The target is an archaeal Sigma 54 modulation protein / S30EA ribosomal protein, possibly a single domain of it.

Target sequence: MEKTEQIQLKGIELLDEKEKKIADKLFDEYYTKIKRKIKNLTSLRIHIKEYNKEGKRKKYSINAETVSSGKIFKANSSDWNFAATIHDVFNKILTQAEHAYHTSDQH

Starting nanobody, numbered sequentially along the chain: QVQLVESGGGSVQAGGSLRLSCAASGRPLILYVVAWFRQAPGKERENVAVIRMINSETYYAESVKGRFTISRDNAKNTVYLQMNSLKPEDTAVYYCAAVGALRTGPRRPETYDYWGQGTQVTVSS

Folding the sequences together gives this model.
Amino acid sequence: MEKTEQIQLKGIELLDEKEKKIADKLFDEYYTKIKRKIKNLTSLRIHIKEYNKEGKRKKYSINAETVSSGKIFKANSSDWNFAATIHDVFNKILTQAEHAYHTSDQH
Amino acid sequence: QVQLVESGGGSVQAGGSLRLSCAASGRPLILYVVAWFRQAPGKERENVAVIRMINSETYYAESVKGRFTISRDNAKNTVYLQMNSLKPEDTAVYYCAAVGALRTGPRRPETYDYWGQGTQVTVSS
Repeated sequence: MEKTEQIQLKGIELLDEKEKKIADKLFDEYYTKIKRKIKNLTSLRIHIKEYNKEGKRKKYSINAETVSSGKIFKANSSDWNFAATIHDVFNKILTQAEHAYHTSDQH
Repeated sequence: QVQLVESGGGSVQAGGSLRLSCAASGRPLILYVVAWFRQAPGKERENVAVIRMINSETYYAESVKGRFTISRDNAKNTVYLQMNSLKPEDTAVYYCAAVGALRTGPRRPETYDYWGQGTQVTVSS
């Protein structure tokens, strides 16, 4: 029985069609960046939560976790703008990965 | 951008079997809903089978249930359509299509962003 990279998306059923299109595009773009930056990725987990405040506004909270050989990176972001929340949470992951893999000067 | 290439089409006698392959490059298929569509001459493109890769949820058109099976091999980044008990009415060009993993309405061709070139299946007799 072979085991490969695990990708888990939770909370996606809460999203409307416009949000789903945004998520599909951005998750695809960031997956490429994560694979390039994080070697031997074994797991990527994304958990989306929505909060309705009084009135009609939605606030988003996204948790992301990457697992690779010997490294786990986790991030959380919250924002009223869905795309901004996705950008922020993944950039936090990528920044952690960049810091973890830098051991010398880069130019 | 995912790129899709179908293979495995051909001619077969009624009652026979074929296995179609949809090989993907550029992106891992786990990020997508993948579907097979078919189009006979003069007819509209119709959904045959769907798999949502993240949870293996599947759907089959009523006309193919029990005869066709959609499956995947993540290591090869490939989705398959095993077609058994083929009938002349299964004759068509078969297309592989993909769209983001979260998309709803996966039986409609207009939902899909990425398409393969198609592979001909001809069932004679």

All structures and binding effects here are computed, not measured, and may be mistaken.

The first candidate makes Leu31Trp + Val33Asn in CDR1 of the starting nanobody, which has no reliable modelled position on the target. It is a better predicted binder and becomes the working design. Trp31 rests against the target's Ile7, Leu9, Phe27, Asp28 and Tyr31, while Asn33 makes no lasting contact. The large ring plausibly anchors the loop on this mostly hydrophobic patch, though the pair leaves the credit unsettled.

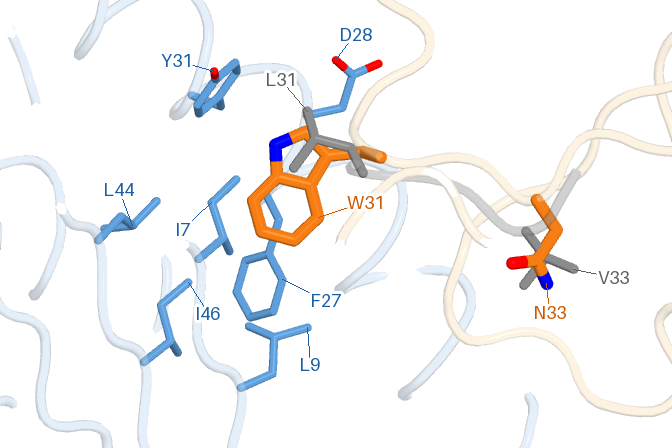
Leu31Trp + Val33Asn near the target's Ile7, Leu9, Phe27 and Tyr31, with old side chains gray, new ones orange and target residues blue. These views use one predicted model apiece and draw its polar contacts as dashes; the text follows the consensus of the predictions, so the two can differ.

Next, Arg103Ala shortens a CDR3 side chain that only grazes the target's Asp24. The mutation is predicted to be helpful and is kept. Alanine grazes the same residue, so the contacts do not explain the gain.

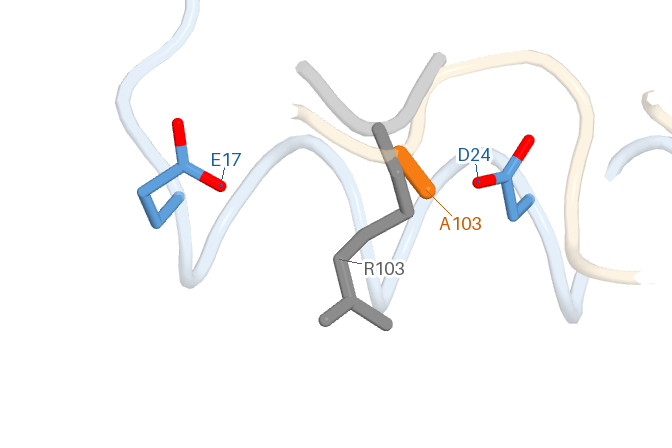
Arg103Ala beside the target's Glu17 and Asp24.

Trp31Leu restores the original residue where the ring meets the target's hydrophobic patch. This is predicted to be very damaging, and tryptophan stays. The model can no longer place the nanobody confidently, suggesting that this version depends on the ring's broad surface.

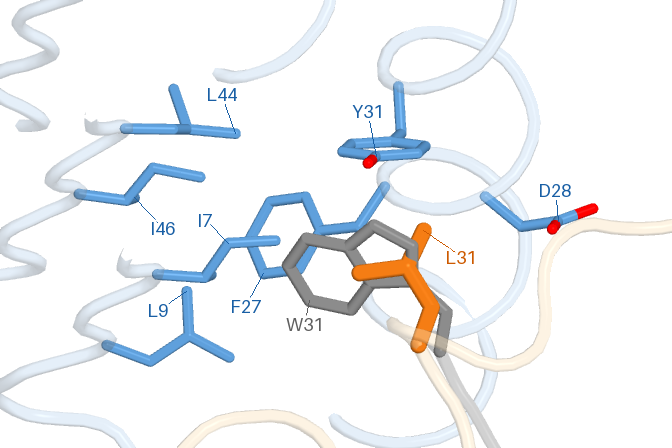
Trp31Leu near the target's Ile7, Leu9, Phe27 and Tyr31.

Ile30Glu + Trp31Tyr + Leu102Ile changes the ring and two other contacts. Ile30 lies against the target's Ile7 and Tyr31, while Leu102 touches its Ile12, Lys20 and Asp24, with a backbone hydrogen bond to the last. The candidate is far inferior by the score and is dropped. Its placement is uncertain; a charge on a greasy surface is one possible cause.

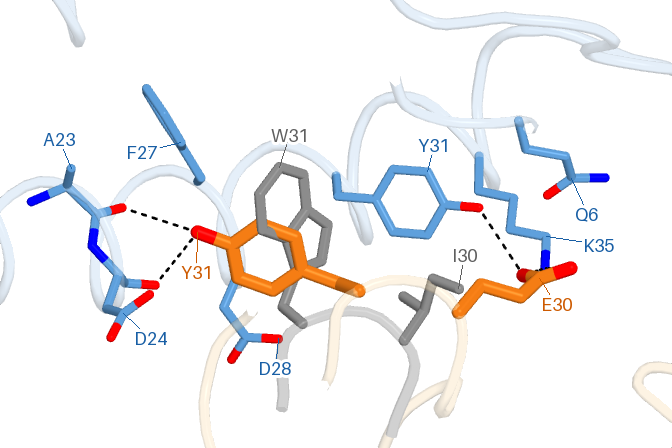
Ile30Glu + Trp31Tyr near the target's Phe27, Asp28 and Tyr31.

Tyr32Met replaces a CDR1 ring that just brushes the target's Asp28. The result is a poorer predicted binder, so tyrosine remains. Methionine finds no steady partner, the nanobody's Arg27 loses hydrogen bonds to the target's Asp28 backbone and Thr32, and Ile30 leaves the target's Ile7. Tyrosine may therefore help hold its loop in shape.

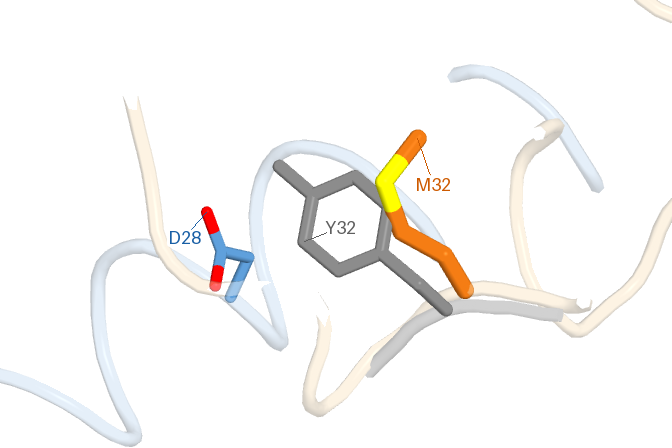
Tyr32Met beside the target's Asp28.

Tyr32Gln + Gly100Glu alters that tyrosine along with a CDR3 glycine at the edge of the target's Asp24. The pair is predicted to be very harmful and is discarded. No dependable binding position emerges, perhaps because the ring is gone or because glutamate repels the nearby aspartate.

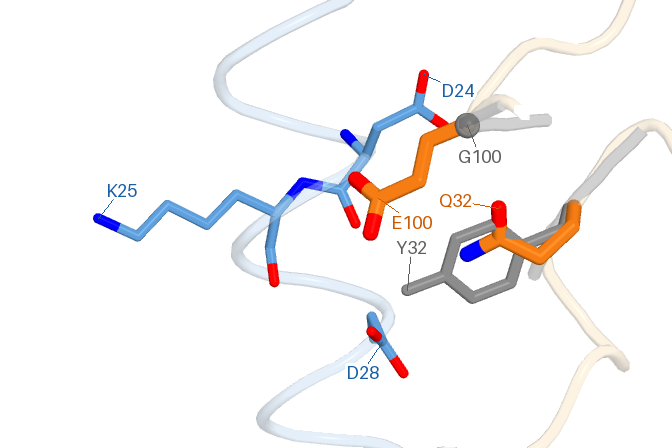
Tyr32Gln + Gly100Glu, overlaid on the earlier pose, near the target's Asp24, Lys25 and Asp28.

Trp31Ile + Ile54Met changes two nanobody residues that share the target's Ile7 and Leu9, the second reaching them from CDR2. Predicted binding is much poorer, and neither mutation is kept. The docking becomes unreliable, consistent with the earlier loss of the ring, though methionine may contribute.

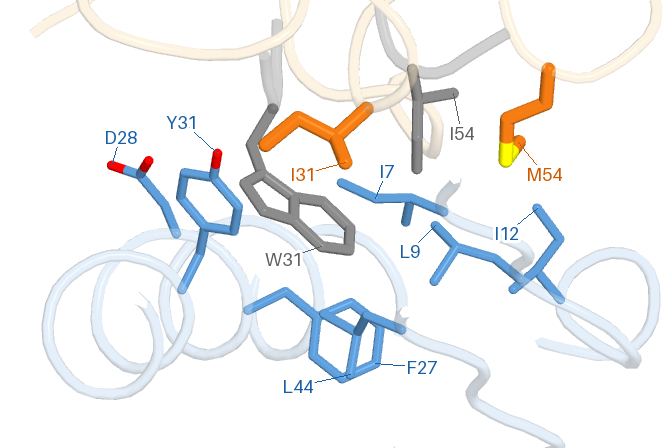
Trp31Ile + Ile54Met near the target's Ile7, Leu9 and Phe27.

Pro28Ser + Trp31Leu + Ala101Val swaps the ring, a proline that skims the target's Asp28, and an alanine whose backbone hydrogen-bonds to the target's Asp24. This candidate is far superior by the score and becomes the working design. Leu31 fits against the target's Ile7, Phe27 and Tyr31, Ser28 lightly touches its Asp28 and Tyr31, and Val101 keeps the backbone bond. The nanobody's Tyr32 now leans on and hydrogen-bonds to the target's Asp28, while Arg27 loses its bond to that residue's backbone but has a salt bridge to its side chain.

Trp31Leu alone was predicted to be harmful, so one or both companions change what suits this position. Removing proline may let CDR1 settle differently, or valine may steady CDR3.

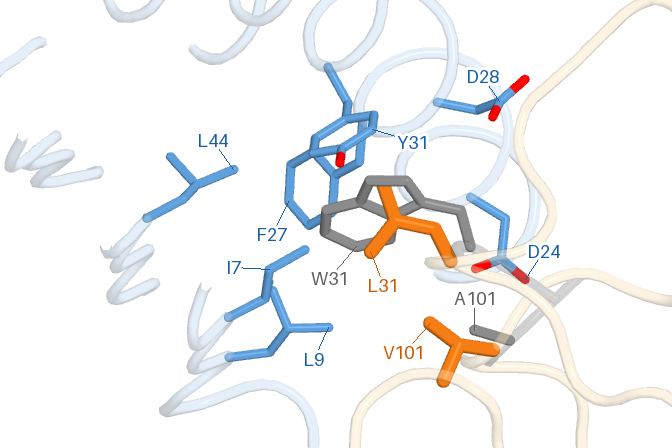
Trp31Leu + Ala101Val near the target's Ile7, Leu9, Asp24 and Phe27.

Arg27Gly + Tyr32Asp replaces both side chains that grip the target's Asp28. It is predicted to be severely damaging and is set aside. The model finds no convincing complex, probably because a salt bridge and a hydrogen bond give way to a like charge.

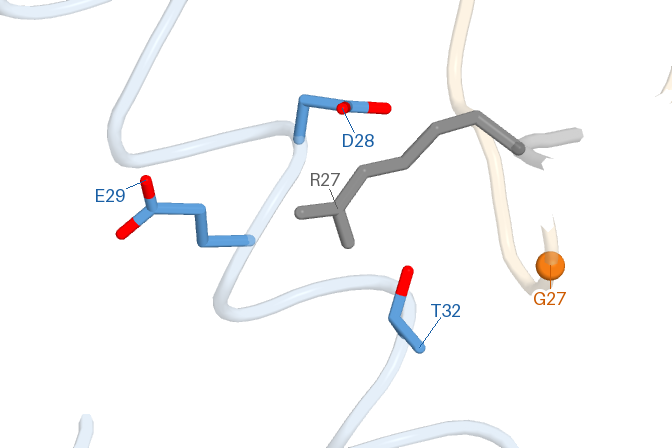
Arg27Gly, overlaid on the earlier pose, near the target's Asp28, Glu29 and Thr32.

Leu102Asn changes only the leucine nestled among the target's Ile12, Lys20, Ala23 and Asp24. The candidate is a much poorer predicted binder, and leucine stays. The pose becomes uncertain. Asparagine is similar in size but polar, which points to a need for hydrophobic contact here.

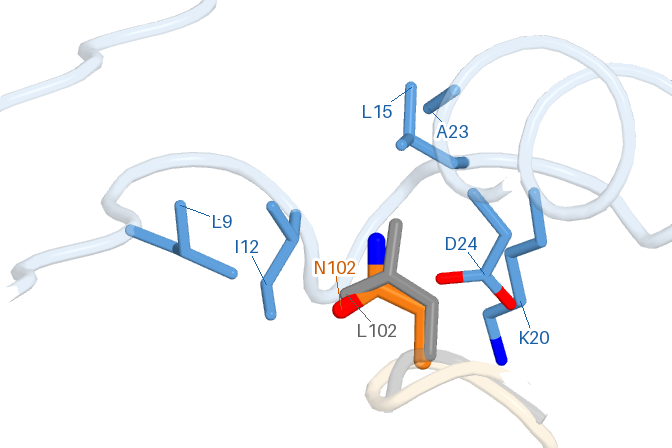
Leu102Asn, overlaid on the earlier pose, near the target's Ile12, Lys20, Ala23 and Asp24.

Leu31Trp + Gly100Lys + Val101Lys returns the ring to the patch around the target's Phe27 and puts lysines at two positions bordering its Asp24. Far inferior by the score, the combination is rejected. It cannot be placed with confidence. Lysines might seem to suit an acidic neighbor, but they could crowd it, or tryptophan may no longer fit.

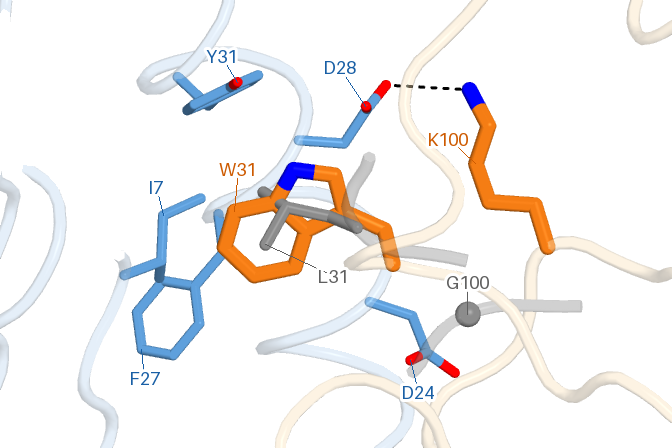
Leu31Trp + Gly100Lys near the target's Asp24, Phe27 and Tyr31.

Arg27Glu + Leu102Gly reverses the charge paired with the target's Asp28 and removes the side chain against its Ile12 and Ala23. This is predicted to be highly damaging, leaving the working design unchanged. With no trustworthy pose to inspect, both repulsion and lost hydrophobic contact are plausible causes.

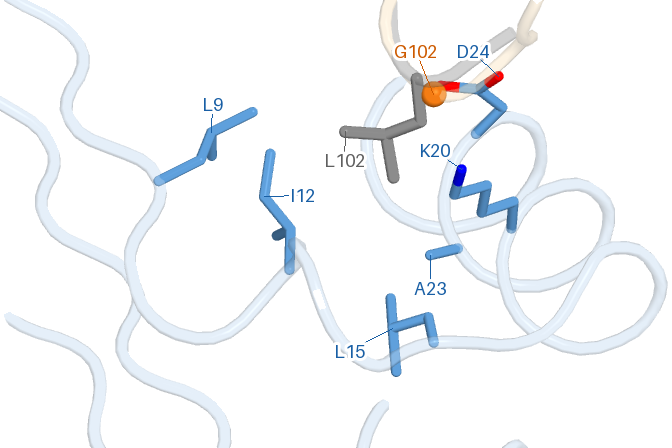
Leu102Gly, overlaid on the earlier pose, near the target's Ile12, Leu15 and Ala23.

Gly100Met + Thr104Ile changes the glycine by the target's Asp24 and a CDR3 threonine that hydrogen-bonds to its Glu17 and Lys20. The candidate is a far poorer predicted binder and goes no further. Its position is unresolved. Isoleucine lacks threonine's hydroxyl, and methionine may need more room than glycine leaves.

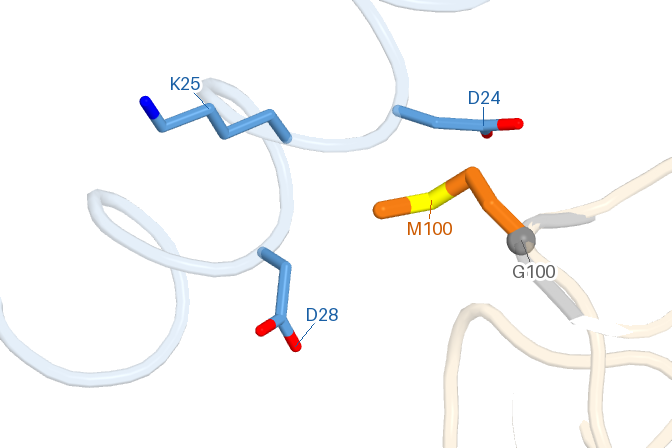
Gly100Met, overlaid on the earlier pose, near the target's Asp24, Lys25 and Asp28.

Ile54Met + Gly100Arg + Asp113Arg alters the CDR2 contact with the target's Ile7 and Leu9, the same glycine, and a CDR3 aspartate with no stable target contact. Together they are predicted to be very harmful and are not adopted. No reliable docking remains. Bulk at position 100 is again a suspect, though never tested alone.

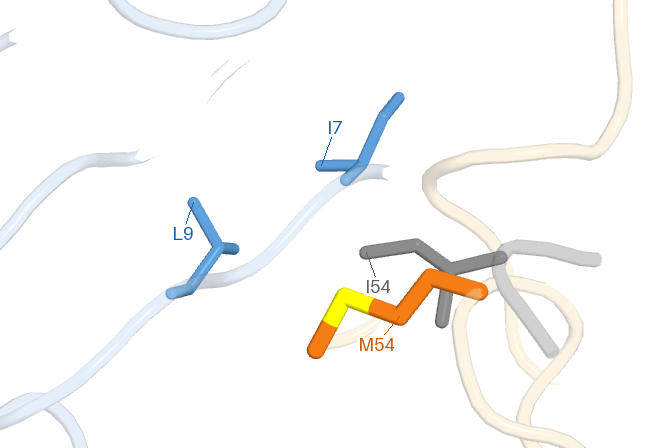
Ile54Met beside the target's Ile7 and Leu9.

Ser28Asn + Leu31Tyr enlarges the serine near the target's Asp28 and Tyr31 and the leucine against its Ile7, Phe27 and Tyr31. The pair is much inferior by the score and is dropped. The model loses confidence in the complex, possibly because this arrangement of CDR1 has little room for a ring at position 31.

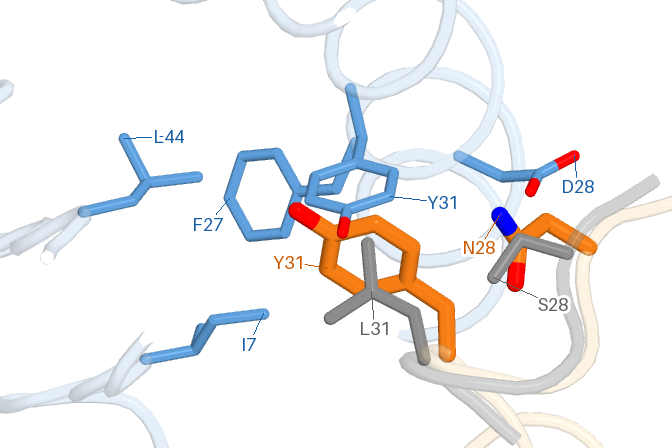
Ser28Asn + Leu31Tyr near the target's Ile7, Phe27, Asp28 and Tyr31.

Gly100Lys + Val101Tyr enlarges the glycine beside the target's Asp24 and the valine whose backbone bonds to it. The prediction is of a far poorer binder, so both originals stay. Placement is again doubtful; the extra bulk may keep the CDR3 backbone away from the target's helix.

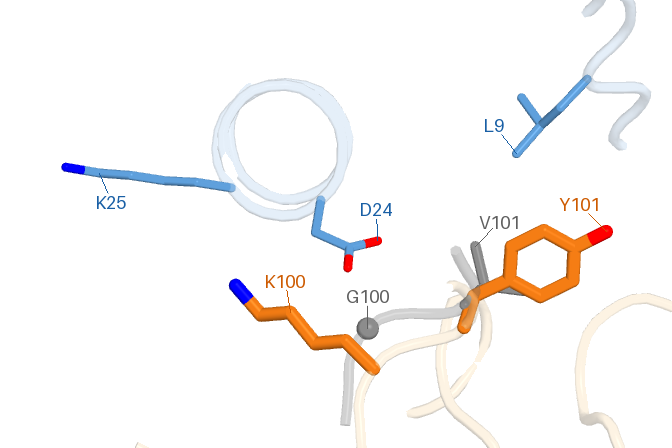
Gly100Lys + Val101Tyr near the target's Leu9, Asp24 and Lys25.

Asn33Val + Val101Leu + Ala103Arg lengthens that valine and restores two starting residues, replacing an asparagine with no steady contact and an alanine that brushes the target's Asp24. The set is predicted to be harmful and is not kept. Leu101 retains the backbone bond and reaches the target's Leu9, while Val33 and Arg103 add no contact. The nanobody's Thr104, however, loses its hydrogen bond to the target's Lys20. That loss may matter, and the outcome agrees with the earlier preference for Ala103.

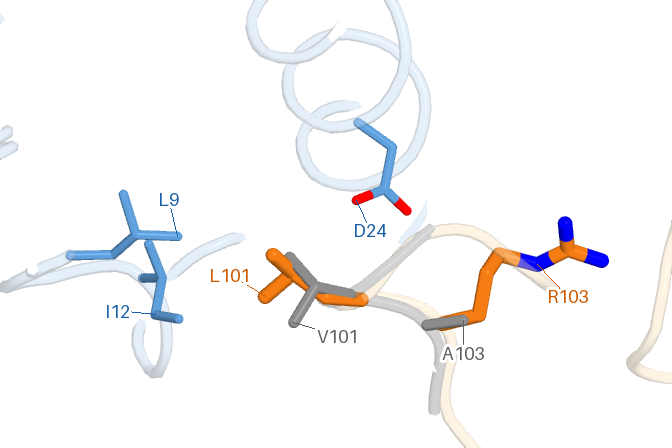
Val101Leu + Ala103Arg near the target's Leu9, Ile12 and Asp24.

Leu31Asp + Ile54Leu + Thr104Arg changes two hydrophobic residues that share the target's Ile7, plus the threonine bonded to its Glu17 and Lys20. This is predicted to be strongly damaging and is discarded. No credible pose results. Aspartate is a poor chemical match for the hydrophobic patch, although any of the three could be responsible.

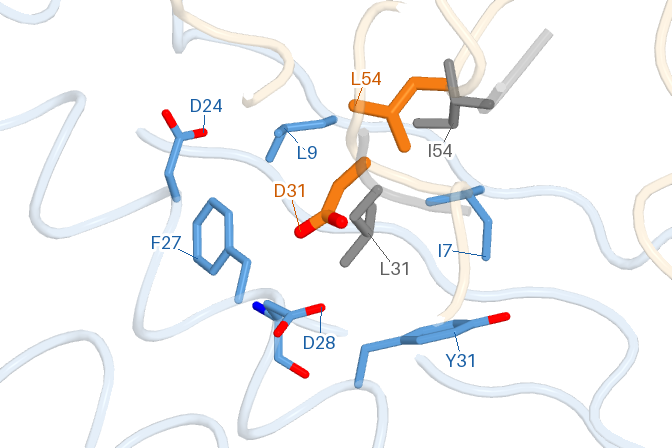
Leu31Asp + Ile54Leu near the target's Ile7, Leu9, Phe27 and Tyr31.

The best design overall carries Pro28Ser + Val33Asn + Ala101Val + Arg103Ala, with its original Leu31 restored. It is a far better predicted binder than the start and has a confidently modelled interface.

Final sequence: QVQLVESGGGSVQAGGSLRLSCAASGRSLILYNVAWFRQAPGKERENVAVIRMINSETYYAESVKGRFTISRDNAKNTVYLQMNSLKPEDTAVYYCAAVGVLATGPRRPETYDYWGQGTQVTVSS

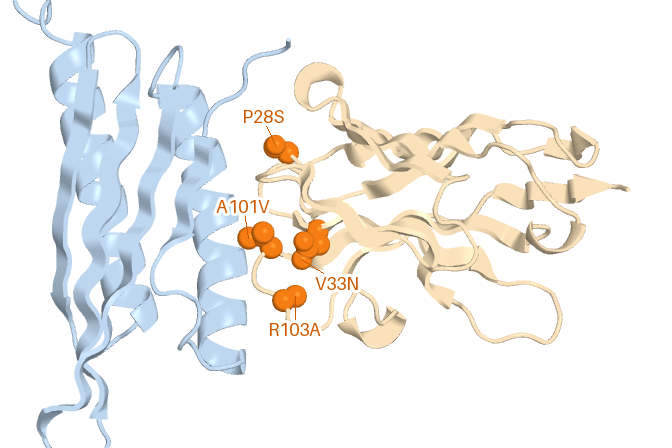
The final complex, with the target pale blue, the nanobody pale orange and side chains that differ from the start as orange spheres.

The predictions favor a binder that covers the target's hydrophobic surface and bonds to the charged residues beside it. The nanobody's Ile30, Leu31 and Ile54 supply aliphatic side chains for the patch formed by the target's Ile7, Leu9, Phe27 and Tyr31, with leucine at 31 favored in the company of Ser28 and Val101. Leu102 provides another hydrophobic anchor by the target's Ile12 and Ala23. The target's Asp28 is met by positive Arg27 and the ring and hydroxyl of Tyr32, its Asp24 by the backbone of Val101 and Leu102, and its Glu17 and Lys20 by small, polar Thr104.

The predictions also favor alanine over arginine at nanobody position 103, and disfavor a polar residue at 102 or loss of the ring at 32. On weaker evidence, drawn only from combined mutations, they argue against acidic residues at 27 or 30 to 32, and against anything bulky in place of Gly100.